# Nanobody design against an acylphosphatase

The target is the acylphosphatase of Aminobacterium colombiense.

Target sequence: MKKQVRVLITGHVQGIGFRTSVRRAARRLHVTGWVKNNIDGSVEALFQGELTDVNSLLEWCEKGPFLSCVENVESIWQPLLKEFEDFSIHFE

Starting nanobody, numbered sequentially along the chain: QVQLQESGGGLVQPGGSLRLSCAASGTDDIILAMGWYRQAPGKERELVASITYRGRANYAESVEGRFTISRDNVKNTLYLQMNSLKPEDTAMYYCRDTSGSSWGQGTQVTVSS

In silico complex, binder last:
């Protein structure tokens, strides 16, 4: 059963390959959705997938890629509204 | 499209208080983060405060301890309580949905004797 979560990641998380690393991890875990940089320096994402896979991706986000310093991962579970076919990086 | 409308600006004496509001509309999705920015004449627009959906706030050093950001997720409204106002707080204040590119039109705050 697919679940959906909106994610806000704060810390030193931009300019270090965070978005491309999230996309790679999401694709390995069969999680769809998107990730983007916000103007305030945070990274925002939407994850869709099986609960176990989404939780694994959230755990990965707590650590982040090399050179990142993840201070907080805030997650808001919400109804599955629109199914995504892949995982993409959004700009803006 | 998210639409943002600021209100609550005005003229106030040094040491006074104002409460800004920003109503957000035009979206069925949650807005994960919102913020207040300001721009004084001849200066760049700067972040004043931001707040997440769950209420985690950040403040510019220049306003910490004097300003309080909050939000009402039911009304989809962002607030800025401004206390102990100083002349250097004089600026146009803008609301922003930090997850998108939306700005409000701004509300003027003028702190003058």
């Amino acid at each position: 059963m697919k679940k959906q979560v909106r994610v806000l990641i704060t810390g030193h998380v931009q300019g270090i390959g965070f978005r491309t690393s999230v996309r790679r991890a999401a694709r390995r875990l069969h999680v769809t959705g998107w990730v983007k940089n916000n103007i305030d320096g945070s990274v925002e994402a939407l994850f869709q997938g099986e609960l176990t896979d989404v939780n694994s991706l959230l755990e990965w986000c707590e650590k982040g890629p090399f050179l990142s310093c993840v201070e907080n991962v805030e997650s808001i579970w919400q109804p599955l509204l629109k199914e995504f076919e892949d995982f993409s990086i959004h700009f803006e | 499209q998210v639409q943002l409308q600021e209100s609550g600006g005005g003229l106030v004496q040094p040491g006074g208080s104002l409460r800004l509001s920003c109503a957000a509309s035009g979206t069925d999705d949650i807005i994960l983060a919102m913020g207040w920015y300001r721009q004084a004449p001849g200066k760049e627009r700067e972040l004043v405060a931001s707040i997440t959906y769950r209420g985690r706030a950040n403040y510019a050093e220049s306003v910490e301890g004097r300003f309080t950001i909050s939000r009402d997720n039911v009304k989809n409204t962002l607030y800025l309580q401004m206390n102990s106002l100083k002349p250097e707080d004089t600026a146009m204040y803008y609301c922003r949905d930090t997850s998108g590119s939306s700005w409000g039109q701004g509300t003027q705050v003028t702190v003058s004797s």

All structures and outcomes here are computed predictions, not measurements.

1. R96K, in CDR3 of the nanobody, is predicted to bind more tightly than the starting design. The arginine rests against target I39, whereas the lysine has no consistent partner on the target. The contacts therefore do not explain the gain. This variant becomes the current lead, and K96 is carried forward.

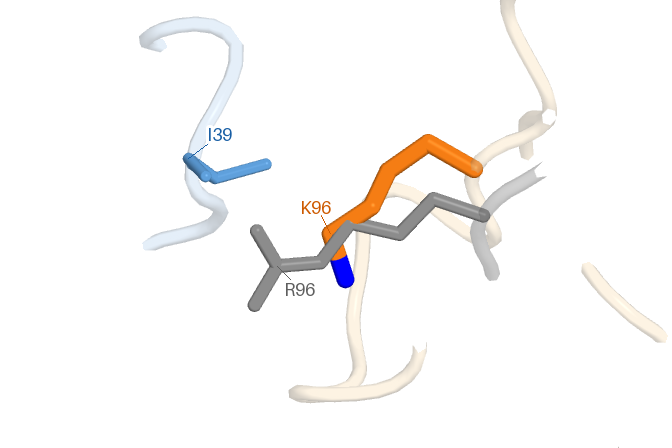
R96K beside target I39, with the old side chain in gray, the new one in orange and the target in blue. Each close-up shows one of several predicted models, with close polar atoms joined by dashes; some don't hold up in repeat predictions, and the text doesn't count them.

2. D29L, in CDR1, is expected to reduce affinity sharply relative to the current lead. The aspartate forms a salt bridge with target R6 and a hydrogen bond to target Q78. Leucine's hydrocarbon side chain can supply neither, which may be why the model cannot place this variant reliably. D29 stays.

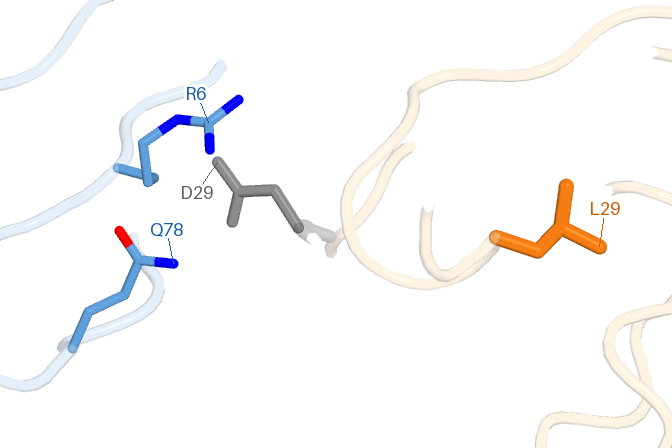
D29L laid onto the earlier design's pose, with target R6 and Q78.

3. With I30Y in CDR1, the nanobody is predicted to bind more weakly. Isoleucine lies against target R6 and I76. Tyrosine keeps I76 but trades R6 for target Q78, and nanobody R54 loses its own contact with I76. The larger ring seems to disturb the packing around it, and I30 is retained.

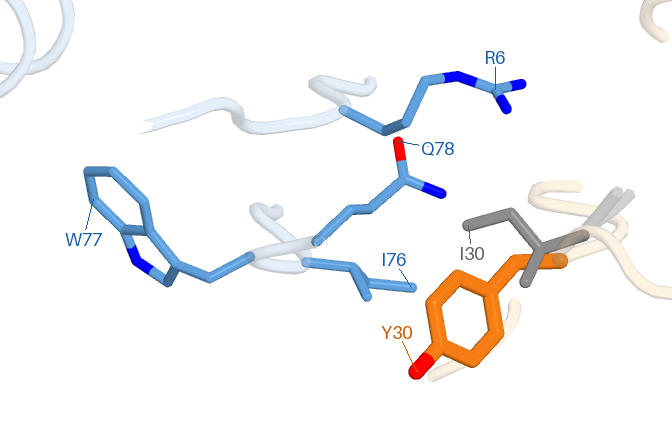
I30Y with target R6, I76, W77 and Q78.

4. Y53R, in CDR2, makes binding less likely, by the model. Both side chains touch target I76, but nanobody R54 now loses its contact with that residue and its backbone hydrogen bond to target E74. A new contact between nanobody W103 and target I39 apparently fails to compensate, and the replacement is dropped.

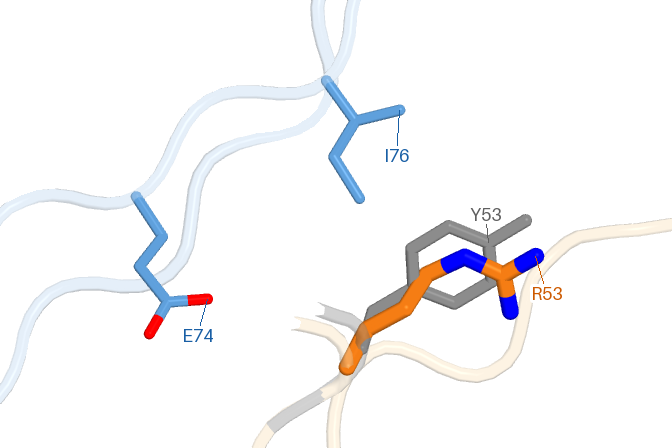
Y53R near target E74 and I76.

5. R54F, also in CDR2, is predicted to bind worse than the current lead. Arginine lies against target E74 and I76, and it hydrogen bonds through its backbone to E74 and through its side chain to the backbone of target S75. Phenylalanine touches E74 and S75 but makes neither bond. Nanobody T52 also loses its hydrogen bond to E74, and these losses probably outweigh a new salt bridge from nanobody R56 to E74.

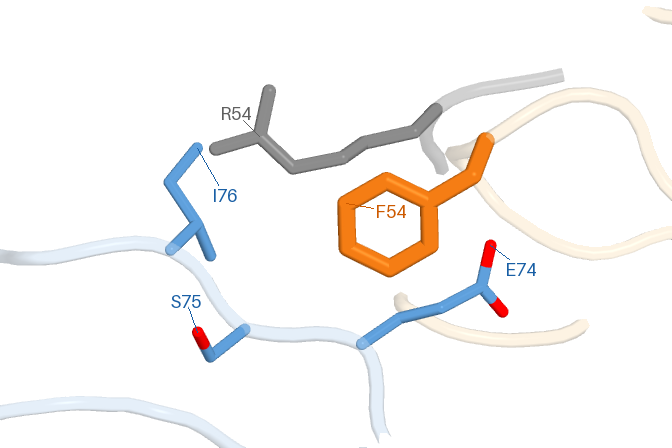
R54F with target E74, S75 and I76.

6. The CDR3 replacement S99D is far less likely to bind, by the model. Serine makes a backbone hydrogen bond to target K36, while the aspartate variant has no dependable modelled complex. An acid might seem a natural partner for lysine, but the existing bond uses the main chain, and a larger, charged side chain may not fit beside it.

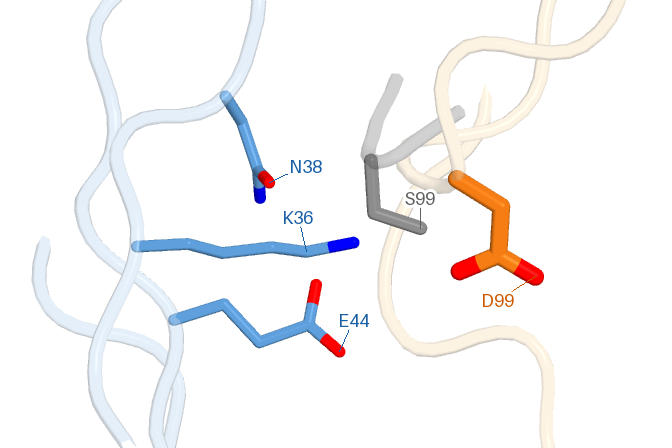
S99D among target K36, N38 and E44.

7. R54S is expected to reduce affinity. Serine preserves the backbone hydrogen bond to target E74 and adds a side-chain bond to the same residue. However, it gives up arginine's packing against target E74 and I76 and the bond to the target S75 backbone. Together with R54F, this suggests that the position needs both reach and hydrogen-bonding groups, so R54 stays.

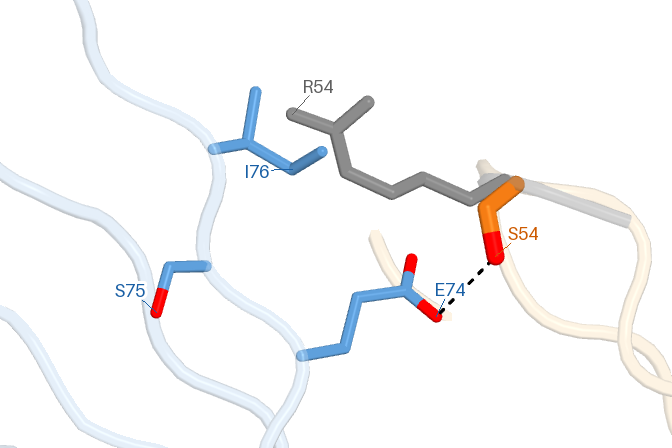
R54S beside target E74, S75 and I76.

8. D29N leaves predicted binding about the same. Asparagine keeps the hydrogen bond to target Q78 and exchanges the salt bridge with target R6 for a hydrogen bond. Set against D29L, this implies that polar bonding matters more here than the negative charge itself. The current lead keeps D29.

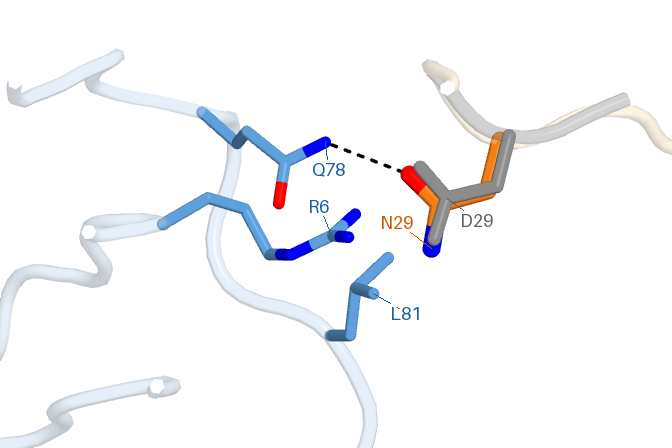
D29N with target R6, Q78 and L81.

9. R56K, in CDR2, makes no appreciable difference to expected affinity. Lysine rests on target N72, as arginine does. Either long, basic side chain seems able to provide this contact, and the current lead is unchanged.

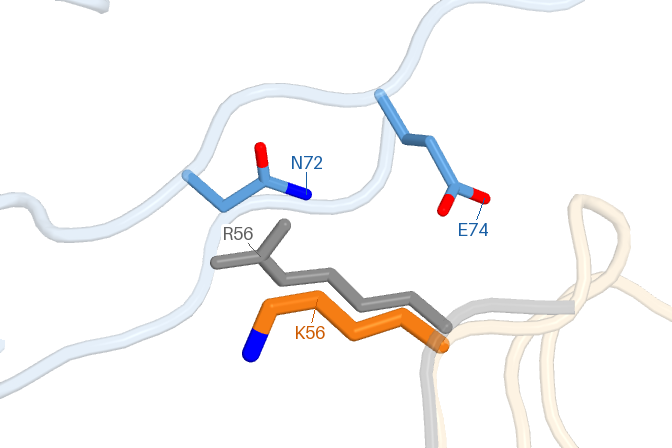
R56K near target N72 and E74.

10. Y53T is predicted to bind much more weakly. Tyrosine covers target I76, and with threonine in its place no convincing arrangement of the two proteins emerges. The short, branched side chain may fail to reach I76. That would fit the milder setback with arginine, which is long enough to keep the contact.

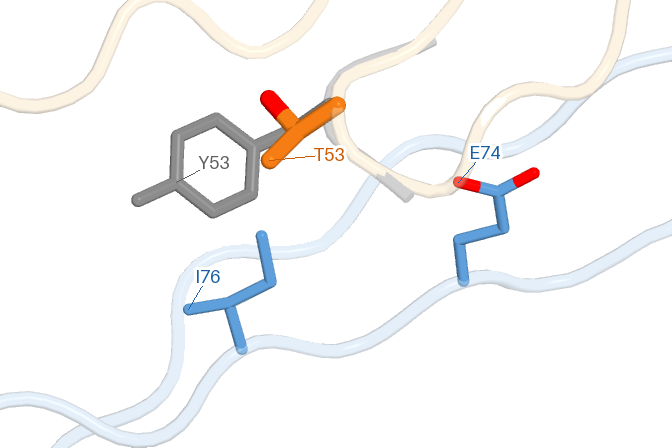
Y53T with target E74 and I76.

11. By the model, R54Y is much less likely to bind than the current lead. Its placement is too uncertain to show what replaces arginine's contacts with target E74, S75 and I76. A rigid ring again appears a poor substitute for a flexible hydrogen-bond donor, though the contacts do not explain why tyrosine fares worse than phenylalanine.

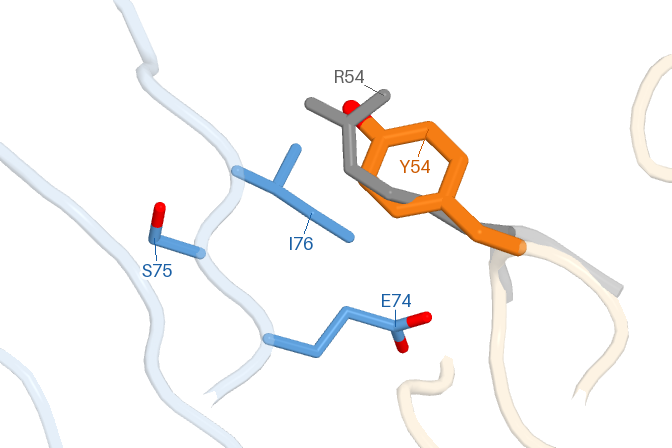
R54Y alongside target E74, S75 and I76.

12. L32F, in CDR1, is expected to reduce affinity greatly. Leucine sits against target R6 and E44, and phenylalanine touches these as well as target V7, L8, E74 and I76. Touching more residues need not mean fitting better: the ring may be crowding the target's strands. L32 is retained.

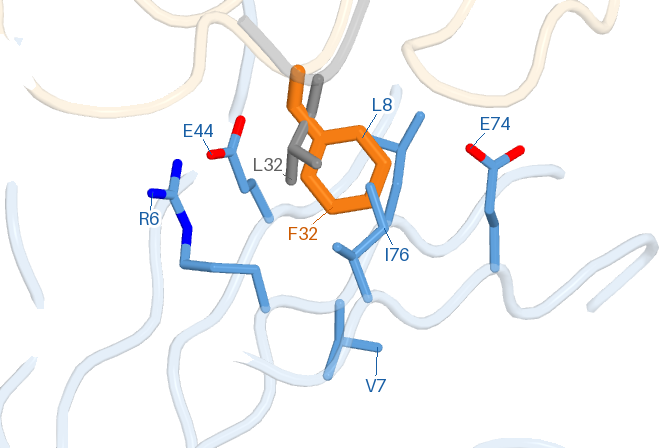
L32F among target R6, V7, L8, E44, E74 and I76.

13. With T52H in CDR2, the nanobody is predicted to bind far worse. Threonine, with its methyl and hydroxyl groups, both packs against target L8 and hydrogen bonds to target E74. The histidine variant has no well-defined position on the target, perhaps because its ring is too bulky for this site, and it is discarded.

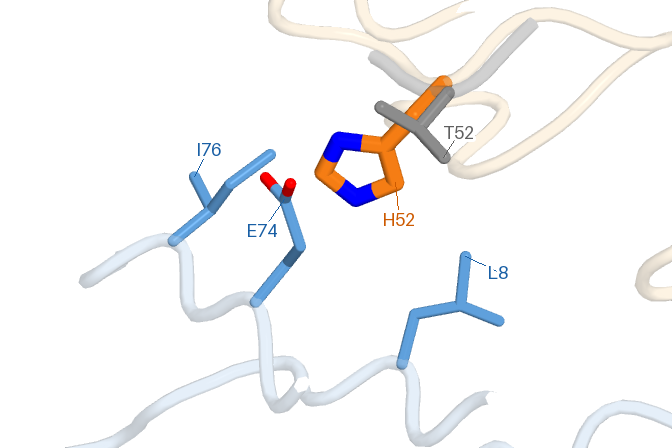
T52H with target L8, E74 and I76.

14. L32Y is far less likely to bind, according to the model. Leucine's packing against target R6 and E44 gives way to a complex too uncertain to interpret. Tyrosine is larger even than phenylalanine, so the result supports the idea that an aromatic ring overfills this space.

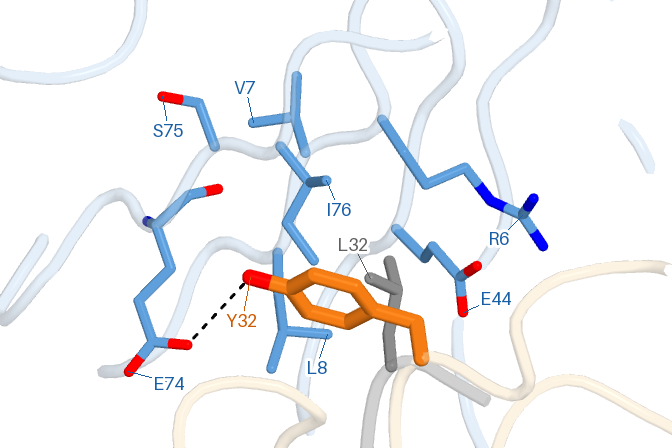
L32Y with nearby target residues, including R6, L8, E44 and E74.

15. D29F is predicted to bind more weakly. Phenylalanine only grazes target R6, with no salt bridge to it and no hydrogen bond to target Q78. Nanobody I30 gains a backbone hydrogen bond to R6 but stops packing against target R6 and I76, and nanobody R54 loses its backbone bond to target E74. Position 29 again seems to prefer a polar group, although why leucine costs more than phenylalanine is unclear.

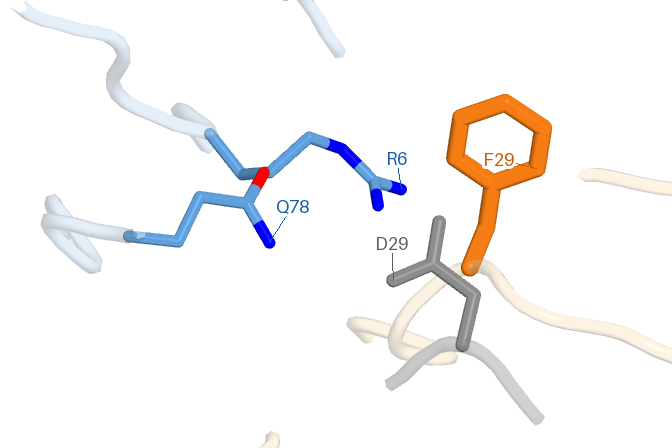
D29F beside target R6 and Q78.

16. L32P brings a large drop in expected affinity. The model finds no reliable way to seat this variant, whereas leucine rests on target R6 and E44. Proline is shorter, restricts the backbone and lacks an amide hydrogen, so it may both remove packing and distort CDR1. The current lead still carries only R96K.

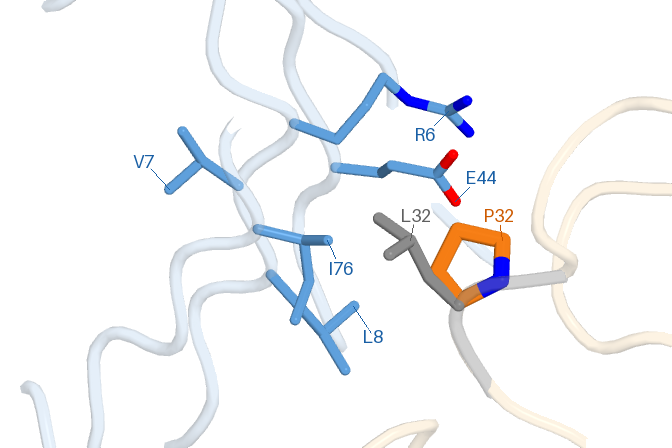
L32P laid onto the earlier design's pose, with target R6, V7, L8, E44 and I76.

17. T98N, in CDR3, is predicted to bind much more tightly. Threonine simply lies against D40 in a target loop. Asparagine packs against both target I39 and D40, hydrogen bonds to D40 and forms a backbone-to-backbone hydrogen bond with I39. Nanobody A33 also gains a contact with target L8. Closer seating against the loop plausibly explains the gain, and R96K+T98N becomes the current lead.

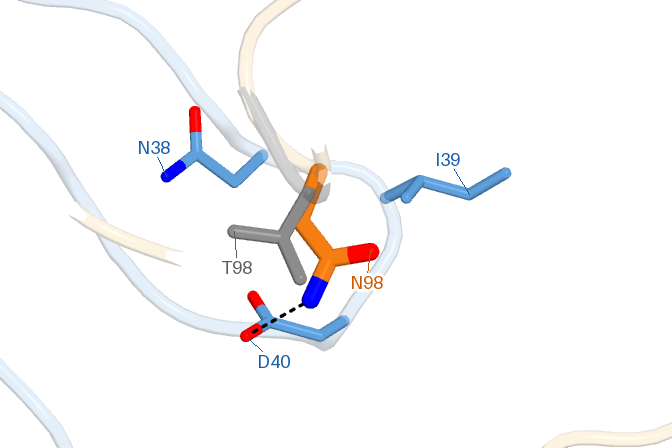
T98N with target N38, I39 and D40.

18. S99N is predicted to bind far worse than the current lead. Serine's backbone hydrogen bond to target K36 disappears, and asparagine merely brushes target K36, E44 and E92. The backbone bond between nanobody N98 and target I39 is lost too, as is the packing of nanobody A33 on target L8 and nanobody T52 on target E74. As with aspartate, extra bulk may displace CDR3, so S99 stays.

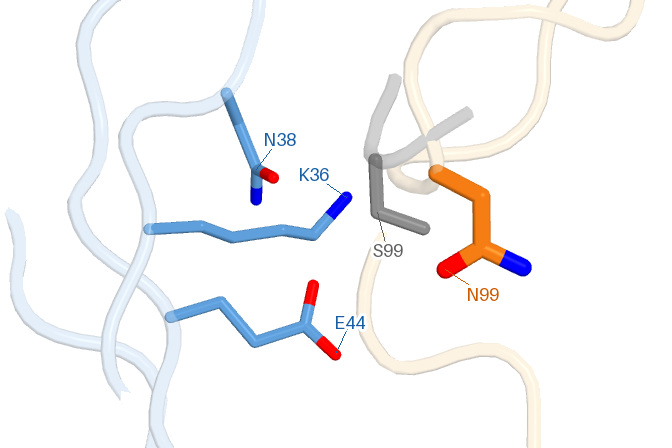
S99N near target K36, N38 and E44.

19. N98L is expected to enhance affinity. Leucine gives up the hydrogen bond to target D40 but retains the backbone bond with target I39 and the packing against both residues. The side-chain bond thus appears dispensable, and a nonpolar group may be a better neighbor for I39. This variant becomes the current lead.

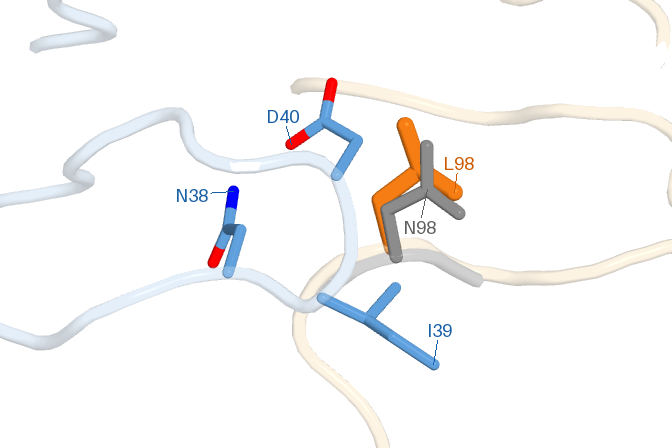
N98L beside target N38, I39 and D40.

The best design overall is R96K+T98L relative to the start. It is predicted to bind far more tightly than the starting nanobody, and its interface is modelled with confidence.

Final sequence: QVQLQESGGGLVQPGGSLRLSCAASGTDDIILAMGWYRQAPGKERELVASITYRGRANYAESVEGRFTISRDNVKNTLYLQMNSLKPEDTAMYYCKDLSGSSWGQGTQVTVSS

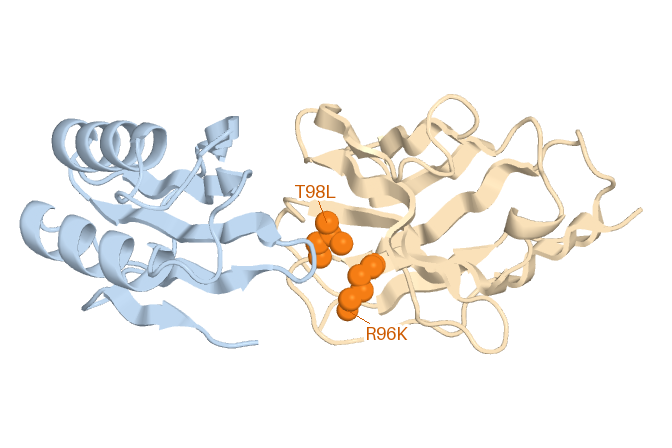
The whole final complex, with the target in pale blue, the nanobody in pale orange and the side chains from R96K+T98L as orange spheres.

Against this target, the predictions favor a nanobody that covers the strands around target R6, L8, E74 and I76 with CDR1 and CDR2, while CDR3 holds the loop at target I39 and D40. In CDR3, they favor leucine at 98, followed by asparagine, both of which pair their backbone with target I39. They also prefer a small serine at 99, bonded through its backbone to target K36, and lysine over arginine at 96, for reasons the contacts do not reveal.

In CDR1, the preferred residues are aspartate or asparagine at 29, to bond with target R6 and Q78, and aliphatic side chains at 30 and 32, to pack around R6. In CDR2, they are a compact threonine at 52, a tyrosine at 53 that reaches target I76, and an arginine at 54 that spans target E74 to I76. Arginine and lysine serve about equally at 56.

The predictions argue against nonpolar residues at nanobody position 29, aromatic rings at 30, 32, 52 and 54, proline at 32, arginine or threonine at 53, serine at 54, and aspartate or asparagine at 99.